# Designing a nanobody against a periplasmic mercury ion-binding protein

The target was the periplasmic mercury ion-binding protein from Pseudomonadota: MRLTILLALALPPLLSFAGTPRTVMLDVRSMDCAVCPITIRKALERVPGVNEAKVDFDRKTATVTYDPERATPDALIQATTQVGYPSTLHP

The starting nanobody, numbered sequentially along its chain, was: QVQLQESGGGVVGPGGSLRLACAFSGRTSSVHKVAWFRQTPGEERDFVAAINWKSGFASYGDFVEGRFTITRDNAKNTVNLQMNFLKPEDTADYYCAAVTADSDGDVYSYWGQGTQVTVSS

Modelled complex:
């Protein structure tokens, strides 16, 4: 559990010491239903190298923290697109 | 419960057009979003297009490149996919699927059986 690991603040990113995580924001204009955020988050979390995905329905964005040695912004865009939620990288 | 039925598949030459339809029955008032996916044997399913049932907002997969148009008819509980300038690479089984209010975390809880589109030279 990601939030349970919050408590384990004494064990910060042991698994991610290889590189500096990056955070990007995706615009997901196709996120137009109450259950859409669930699917988008799950699709992003399945990408190897993704540490966290936070989906904001009101802004229609997904903020993703990932290991740049294992994932790329294009892989994140493809992940949401393949589950029916085309996205673009927010500048 | 929602039931979906595709129609309109067939065989066409390169550059041709087909119009697919997806009809819903059952608890159709719970439908939030309808999408088309396609799949060829041995490959992962590809997202083609989706439309929000209430707003009509449409979105498309990258490979569509403006060739397909998804539309809805709320009165008839149908969604149509107009496919123009078809290429051999568009050959696949096409499935429609629905996101409903009673989904418990799955994107598309209800799926049709598929309709085959074949583009051959």
């Amino acid at each position: 559990m990601r939030l349970t690991i919050l408590l384990a603040l004494a064990l910060p990113p042991l698994l991610s010491f290889a590189g500096t995580p990056r955070t990007v924001m995706l615009d997901v204009r196709s996120m137009d239903c109450a259950v859409c955020p669930i699917t988008i988050r799950k699709a992003l979390e399945r990408v190897p190298g993704v540490n966290e995905a936070k989906v904001d329905f009101d802004r229609k964005t997904a903020t993703v923290t990932y290991d740049p040695e294992r994932a790329t912004p294009d892989a994140l865009i493809q992940a949401t697109t393949q589950v029916g939620y085309p996205s673009t990288l927010h500048p | 419960q929602v039931q979906l039925q595709e129609s309109g598949g067939g065989v066409v030459g390169p550059g041709g057009s087909l119009r697919l339809a997806c009809a819903f029955s059952g608890r159709t008032s719970s439908v939030h979003k309808v999408a088309w996916f396609r799949q060829t044997p041995g490959e992962e399913r590809d997202f083609v297009a989706a439309i929000n049932w209430k707003s009509g907002f449409a979105s498309y997969g990258d490979f569509v490149e403006g060739r397909f148009t998804i539309t809805r008819d709320n009165a008839k509980n149908t969604v149509n996919l107009q496919m123009n300038f078809l290429k051999p690479e568009d050959t696949a089984d096409y499935y429609c699927a629905a996101v409903t209010a009673d989904s418990d975390g799955d994107v598309y809880s209800y799926w049709g059986q598929g309709t085959q589109v074949t583009v051959s030279s």

All structures and changes in binding described here were predicted by computer, and none was measured in the lab.

## Around the target's D32 and G84

The first variant carried A50I in the binder's CDR2, where the alanine just grazed target G84. It was expected to be a much weaker binder than the starting design, and no reliable binding pose emerged. Glycine lets a partner come right up to the backbone, so a branched isoleucine may have held the two surfaces apart.

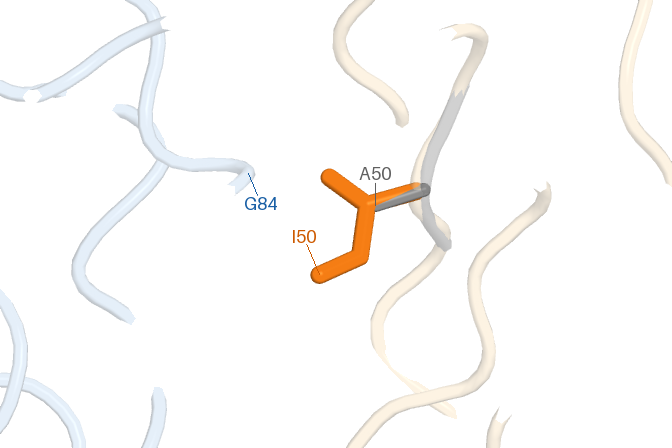
A50I near target G84, with the variant laid onto the earlier pose, the old side chain in gray, the new one in orange and the target in blue. Only one of the repeated predictions is pictured each time, with dashes for its possible hydrogen bonds; the text goes by what most predictions agree on, which may be fewer bonds.

K33Y/N52K/S103Y changed a residue in each of the binder's CDRs. K33 had formed a salt bridge with target D32, hydrogen-bonded to the backbone of target S30 and rested against target Y85. Binder N52 had hydrogen-bonded to the side chain and backbone of target D32, while binder S103 only brushed target V35. The variant underperformed badly in silico and could not be placed with confidence. Disrupting the polar network around D32 was a plausible cause, although no single mutation could be blamed.

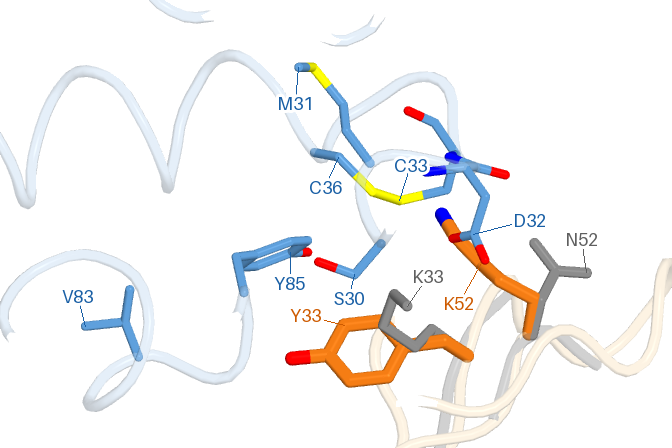
K33Y/N52K laid onto the earlier pose, near target S30, D32, C33 and Y85.

## CDR3 beside the target's helices

Y108I replaced a CDR3 tyrosine that lay in faint contact with target V83 and G84. The mutation was computed to be highly unfavorable, leaving the pose uncertain. Such marginal contacts did not explain the loss, though the ring may have supported the nanobody's own loop.

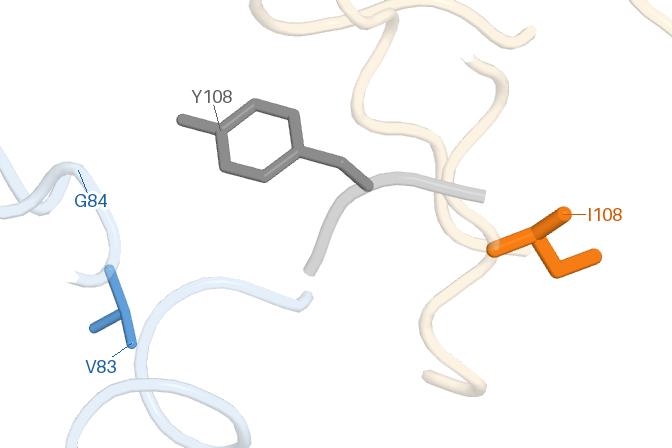
Y108I laid onto the earlier pose, beside target V83 and G84.

D106E lengthened an acidic CDR3 side chain that had no consistent contact with the target. This variant was expected to be a weaker binder, and it too lacked a dependable pose. The charge was unchanged and the contacts offered no explanation. The starting design remained the best design so far.

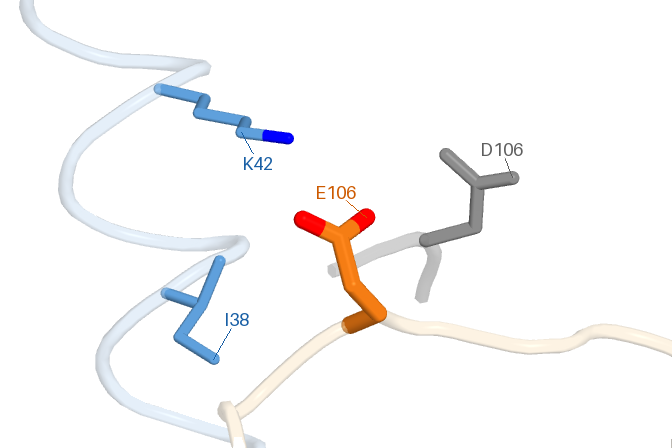
D106E laid onto the earlier pose, with target I38 and K42.

## Across the loop and helix contacts

K33R/N52G altered the binder lysine that touched target S30, D32 and Y85, together with the asparagine bonded to D32. The pair outperformed the starting design in silico and became the best design so far. R33 retained the lysine's contacts and added a hydrogen bond to the backbone of target G84. G52 kept a backbone hydrogen bond to target D32, and binder S55 gained a bond to the same aspartate. Arginine's broad guanidinium group can serve several acceptors at once, and glycine may have made room for it, but their contributions were not separated here.

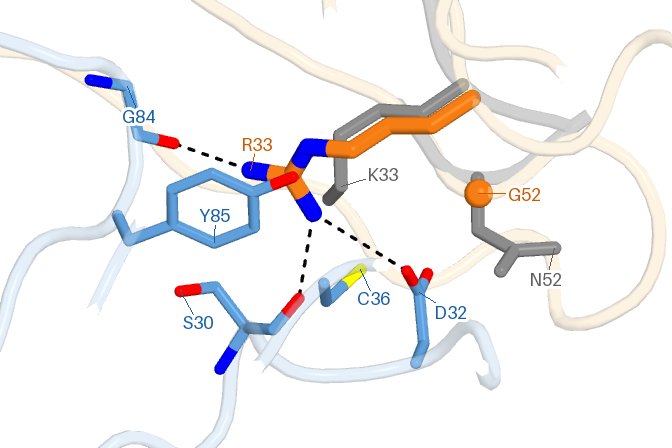
K33R/N52G among target S30, D32, G84 and Y85.

V99W put a large aromatic residue in CDR3, where valine had only skimmed target C33, V35 and Y85. The change was computed to be favorable and was carried forward. W99 settled against target V83, and the pose shifted. Binder H32 gained contact with target V35 and a hydrogen bond to target T39, while framework F37 moved from target V83 to Q82. The indole probably filled space that valine could not, seating the nanobody better against the helices.

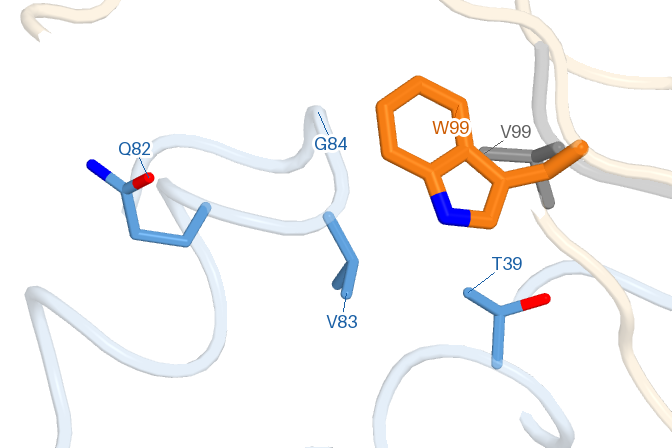
V99W near target T39, Q82, V83 and G84, with the old binder laid onto the new pose.

Next came H32L/A101L. In CDR1, H32 had lain against target C33 and V35 and hydrogen-bonded to T39; in CDR3, A101 had touched target V35. The variant underperformed the best design so far in silico and was set aside. Both leucines contacted V35, but position 32 lost C33 and T39, and binder V107 lost target I38. Leucine's side chain cannot hydrogen-bond, which made the histidine's removal the likelier cause, though it was not tested alone.

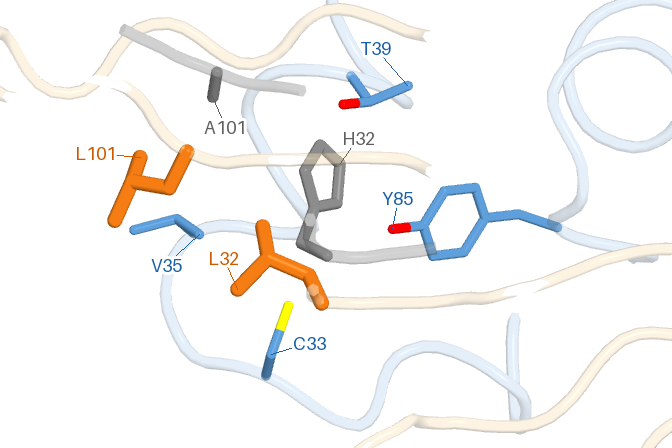
H32L/A101L beside target C33, V35, T39 and Y85.

## Facing the target's S30–D32 loop

S59Y enlarged a CDR2 serine that rested on target P86. The result was expected to be a stronger binder and became the best design so far. Y59 kept P86, reached target S30 and D32, and hydrogen-bonded to D32. Binder R33 gained contacts with target G84 and Y85, and binder W99 with target T39. In exchange, binder F57 left target R29 and S30, and a salt bridge between binder D106 and target K42 disappeared. The ring's wider coverage of the loop apparently outweighed those losses.

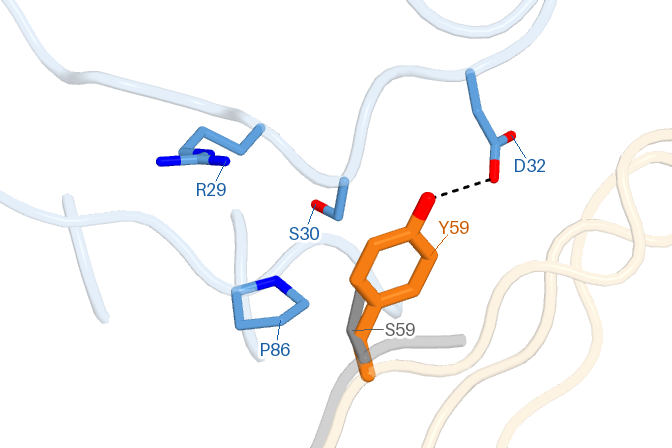
S59Y with target R29, S30, D32 and P86.

R33K/G52L followed. Binder R33 had linked target S30, D32, G84 and Y85, whereas G52 now made only light contact with D32. This combination was computed to be strongly unfavorable, and the model found no convincing pose. Lysine offered fewer hydrogen-bonding options and leucine may have crowded the aspartate, so either could have been responsible.

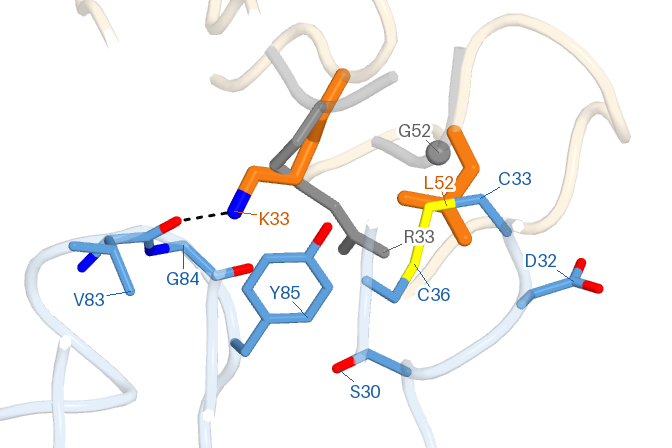
R33K/G52L near target S30, D32, G84 and Y85.

R33Q on its own exchanged the same arginine, salt-bridged to target D32, for a shorter neutral amide. A far weaker binder was expected, with no reliable pose. Glutamine can donate hydrogen bonds, but it probably lacked both the charge to pair with D32 and the reach to span the two target loops.

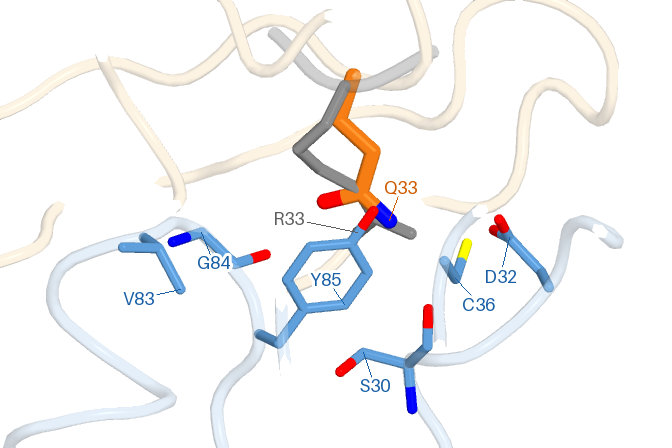
R33Q laid onto the earlier pose, among target S30, D32, G84 and Y85.

In Y59M/A101S, the binder gave up the tyrosine covering target S30, D32 and P86, and an alanine that now scarcely met target V35. It underperformed by a wide margin in silico, and its placement was uncertain. Flexible methionine may have been a poor substitute for a flat ring, while a polar serine may have sat badly beside V35.

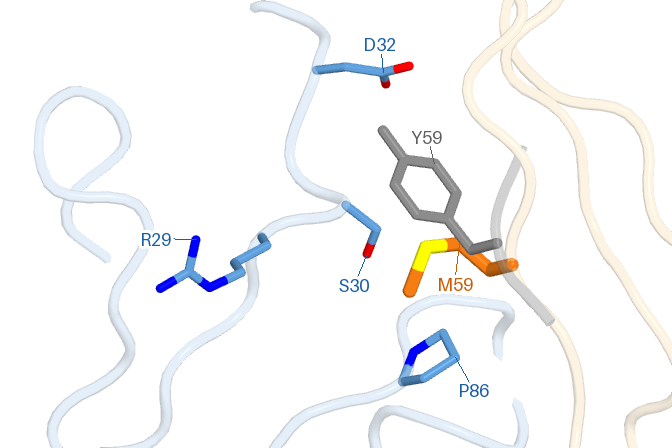
Y59M near target R29, S30, D32 and P86.

R33K was then made alone, keeping a positive charge at the binder position that joined target S30, D32, G84 and Y85. The mutation was computed to be very unfavorable. Lysine preserved the D32 salt bridge, the bond to the S30 backbone and the packing on Y85, but lost G84 and the hydrogen bond to Y85. Binder A50 also lost target G84, W99 traded target T39 for G84, and V107 lost target K42. Charge alone therefore seemed insufficient, and arginine's extra hydrogen bonds probably anchored the interface. This mutation could also have accounted for the R33K/G52L result.

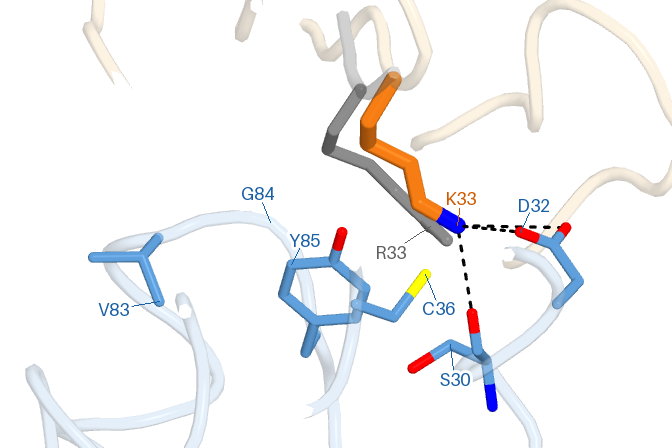
R33K with target S30, D32, G84 and Y85.

S55D/Y59V/A101Y replaced binder S55 and Y59, both hydrogen-bonded to target D32, along with the alanine at the edge of target V35. The variant was expected to be a much weaker binder and yielded no trustworthy pose. The new aspartate may have repelled D32, valine was probably too short to cover the loop, and tyrosine may have crowded V35. These effects could not be disentangled.

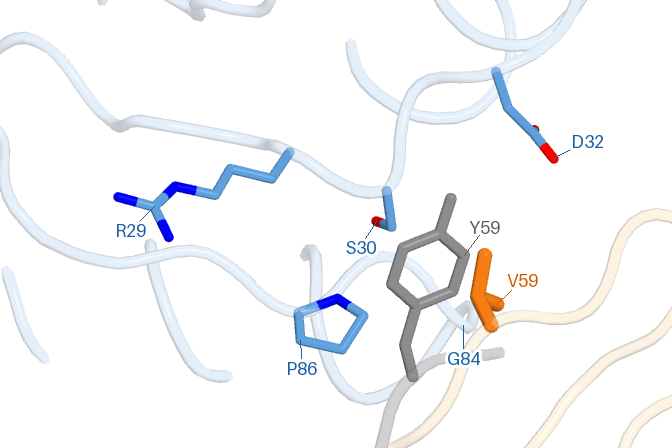
Y59V near target S30, D32, G84 and P86.

## The helix faces and the aromatic contacts

K54G/A101L/G105L combined a CDR2 mutation with two in CDR3. Binder K54 had no lasting target contact, A101 brushed target V35, and the backbone of G105 hydrogen-bonded to target K42. In silico the variant outperformed the best design so far and took its place. L101 lay against target V35 and I38, and L105 also met I38 while keeping the backbone bond. The salt bridge from binder D106 to K42 returned, although W99 lost target T39 and V107 lost K42. G54 stayed clear of the target. Burying the helix's hydrophobic side chains was the likely benefit, but no mutation was isolated. The presence of A101L here added to the suspicion that H32L had caused the earlier setback.

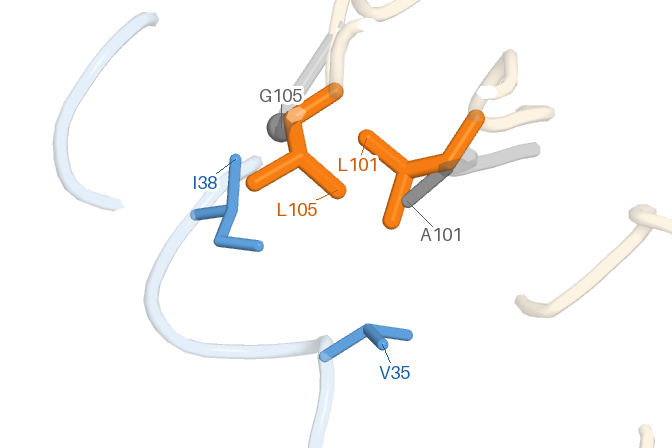
G105L/A101L against target V35 and I38.

Y59F removed the hydroxyl from the binder tyrosine, which lay on target S30 and D32 and hydrogen-bonded to D32. The change was computed to be roughly neutral, so tyrosine was retained. F59 lost the hydrogen bond but still covered both residues, suggesting that the ring supplied most of the benefit.

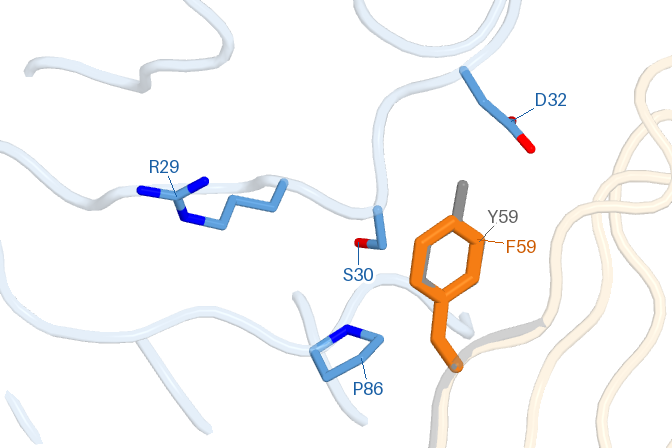
Y59F with target R29, S30, D32 and P86.

W99T put a small polar residue in place of the binder tryptophan resting on target V83. It underperformed severely in silico, with no well-defined pose. Threonine is about the size of the original valine, so both mutations at this position pointed to a need for a large, mostly nonpolar side chain.

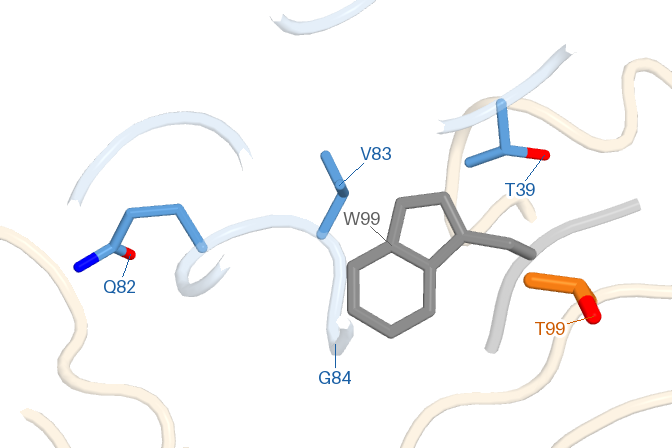
W99T near target T39, Q82, V83 and G84.

## The whole interface

The best design overall carried K33R/N52G/K54G/S59Y/V99W/A101L/G105L. It had a confidently predicted interface and was expected to be a much stronger binder than the starting nanobody.

Its sequence was: QVQLQESGGGVVGPGGSLRLACAFSGRTSSVHRVAWFRQTPGEERDFVAAIGWGSGFAYYGDFVEGRFTITRDNAKNTVNLQMNFLKPEDTADYYCAAWTLDSDLDVYSYWGQGTQVTVSS

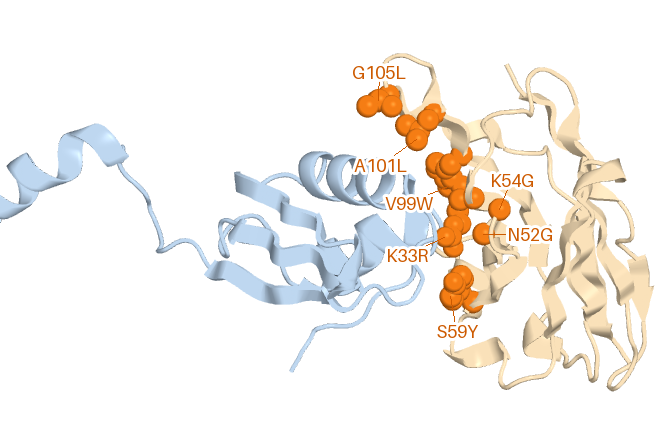
The final complex, with the target in pale blue, the binder in pale orange and the side chains that differ from the start as orange spheres.

At the target's loops, the predictions favored arginine at binder position 33, pairing with target D32 while hydrogen-bonding to S30, G84 and Y85. They also favored an aromatic ring at binder 59 over target S30 and D32, with tyrosine and phenylalanine about equal. Small residues at binder 50, 52 and 55 accompanied this arrangement.

At the helices, they favored tryptophan at binder 99 against target V83 and, as part of a joint change, leucines at 101 and 105 over target V35 and I38. Binder H32 supplied a hydrogen bond to target T39, D106 paired with target K42, and framework F37 and F47 covered target T81, Q82 and P86.

The predictions argued against lysine or glutamine at binder 33, a bulky branched residue at 50 and a small residue at 99. Less certainly, they disfavored losing H32 or the ring at 59, or placing an acid beside target D32. Y108I and D106E were also computed to be unfavorable, so even binder residues with little visible contact could not be assumed free to change.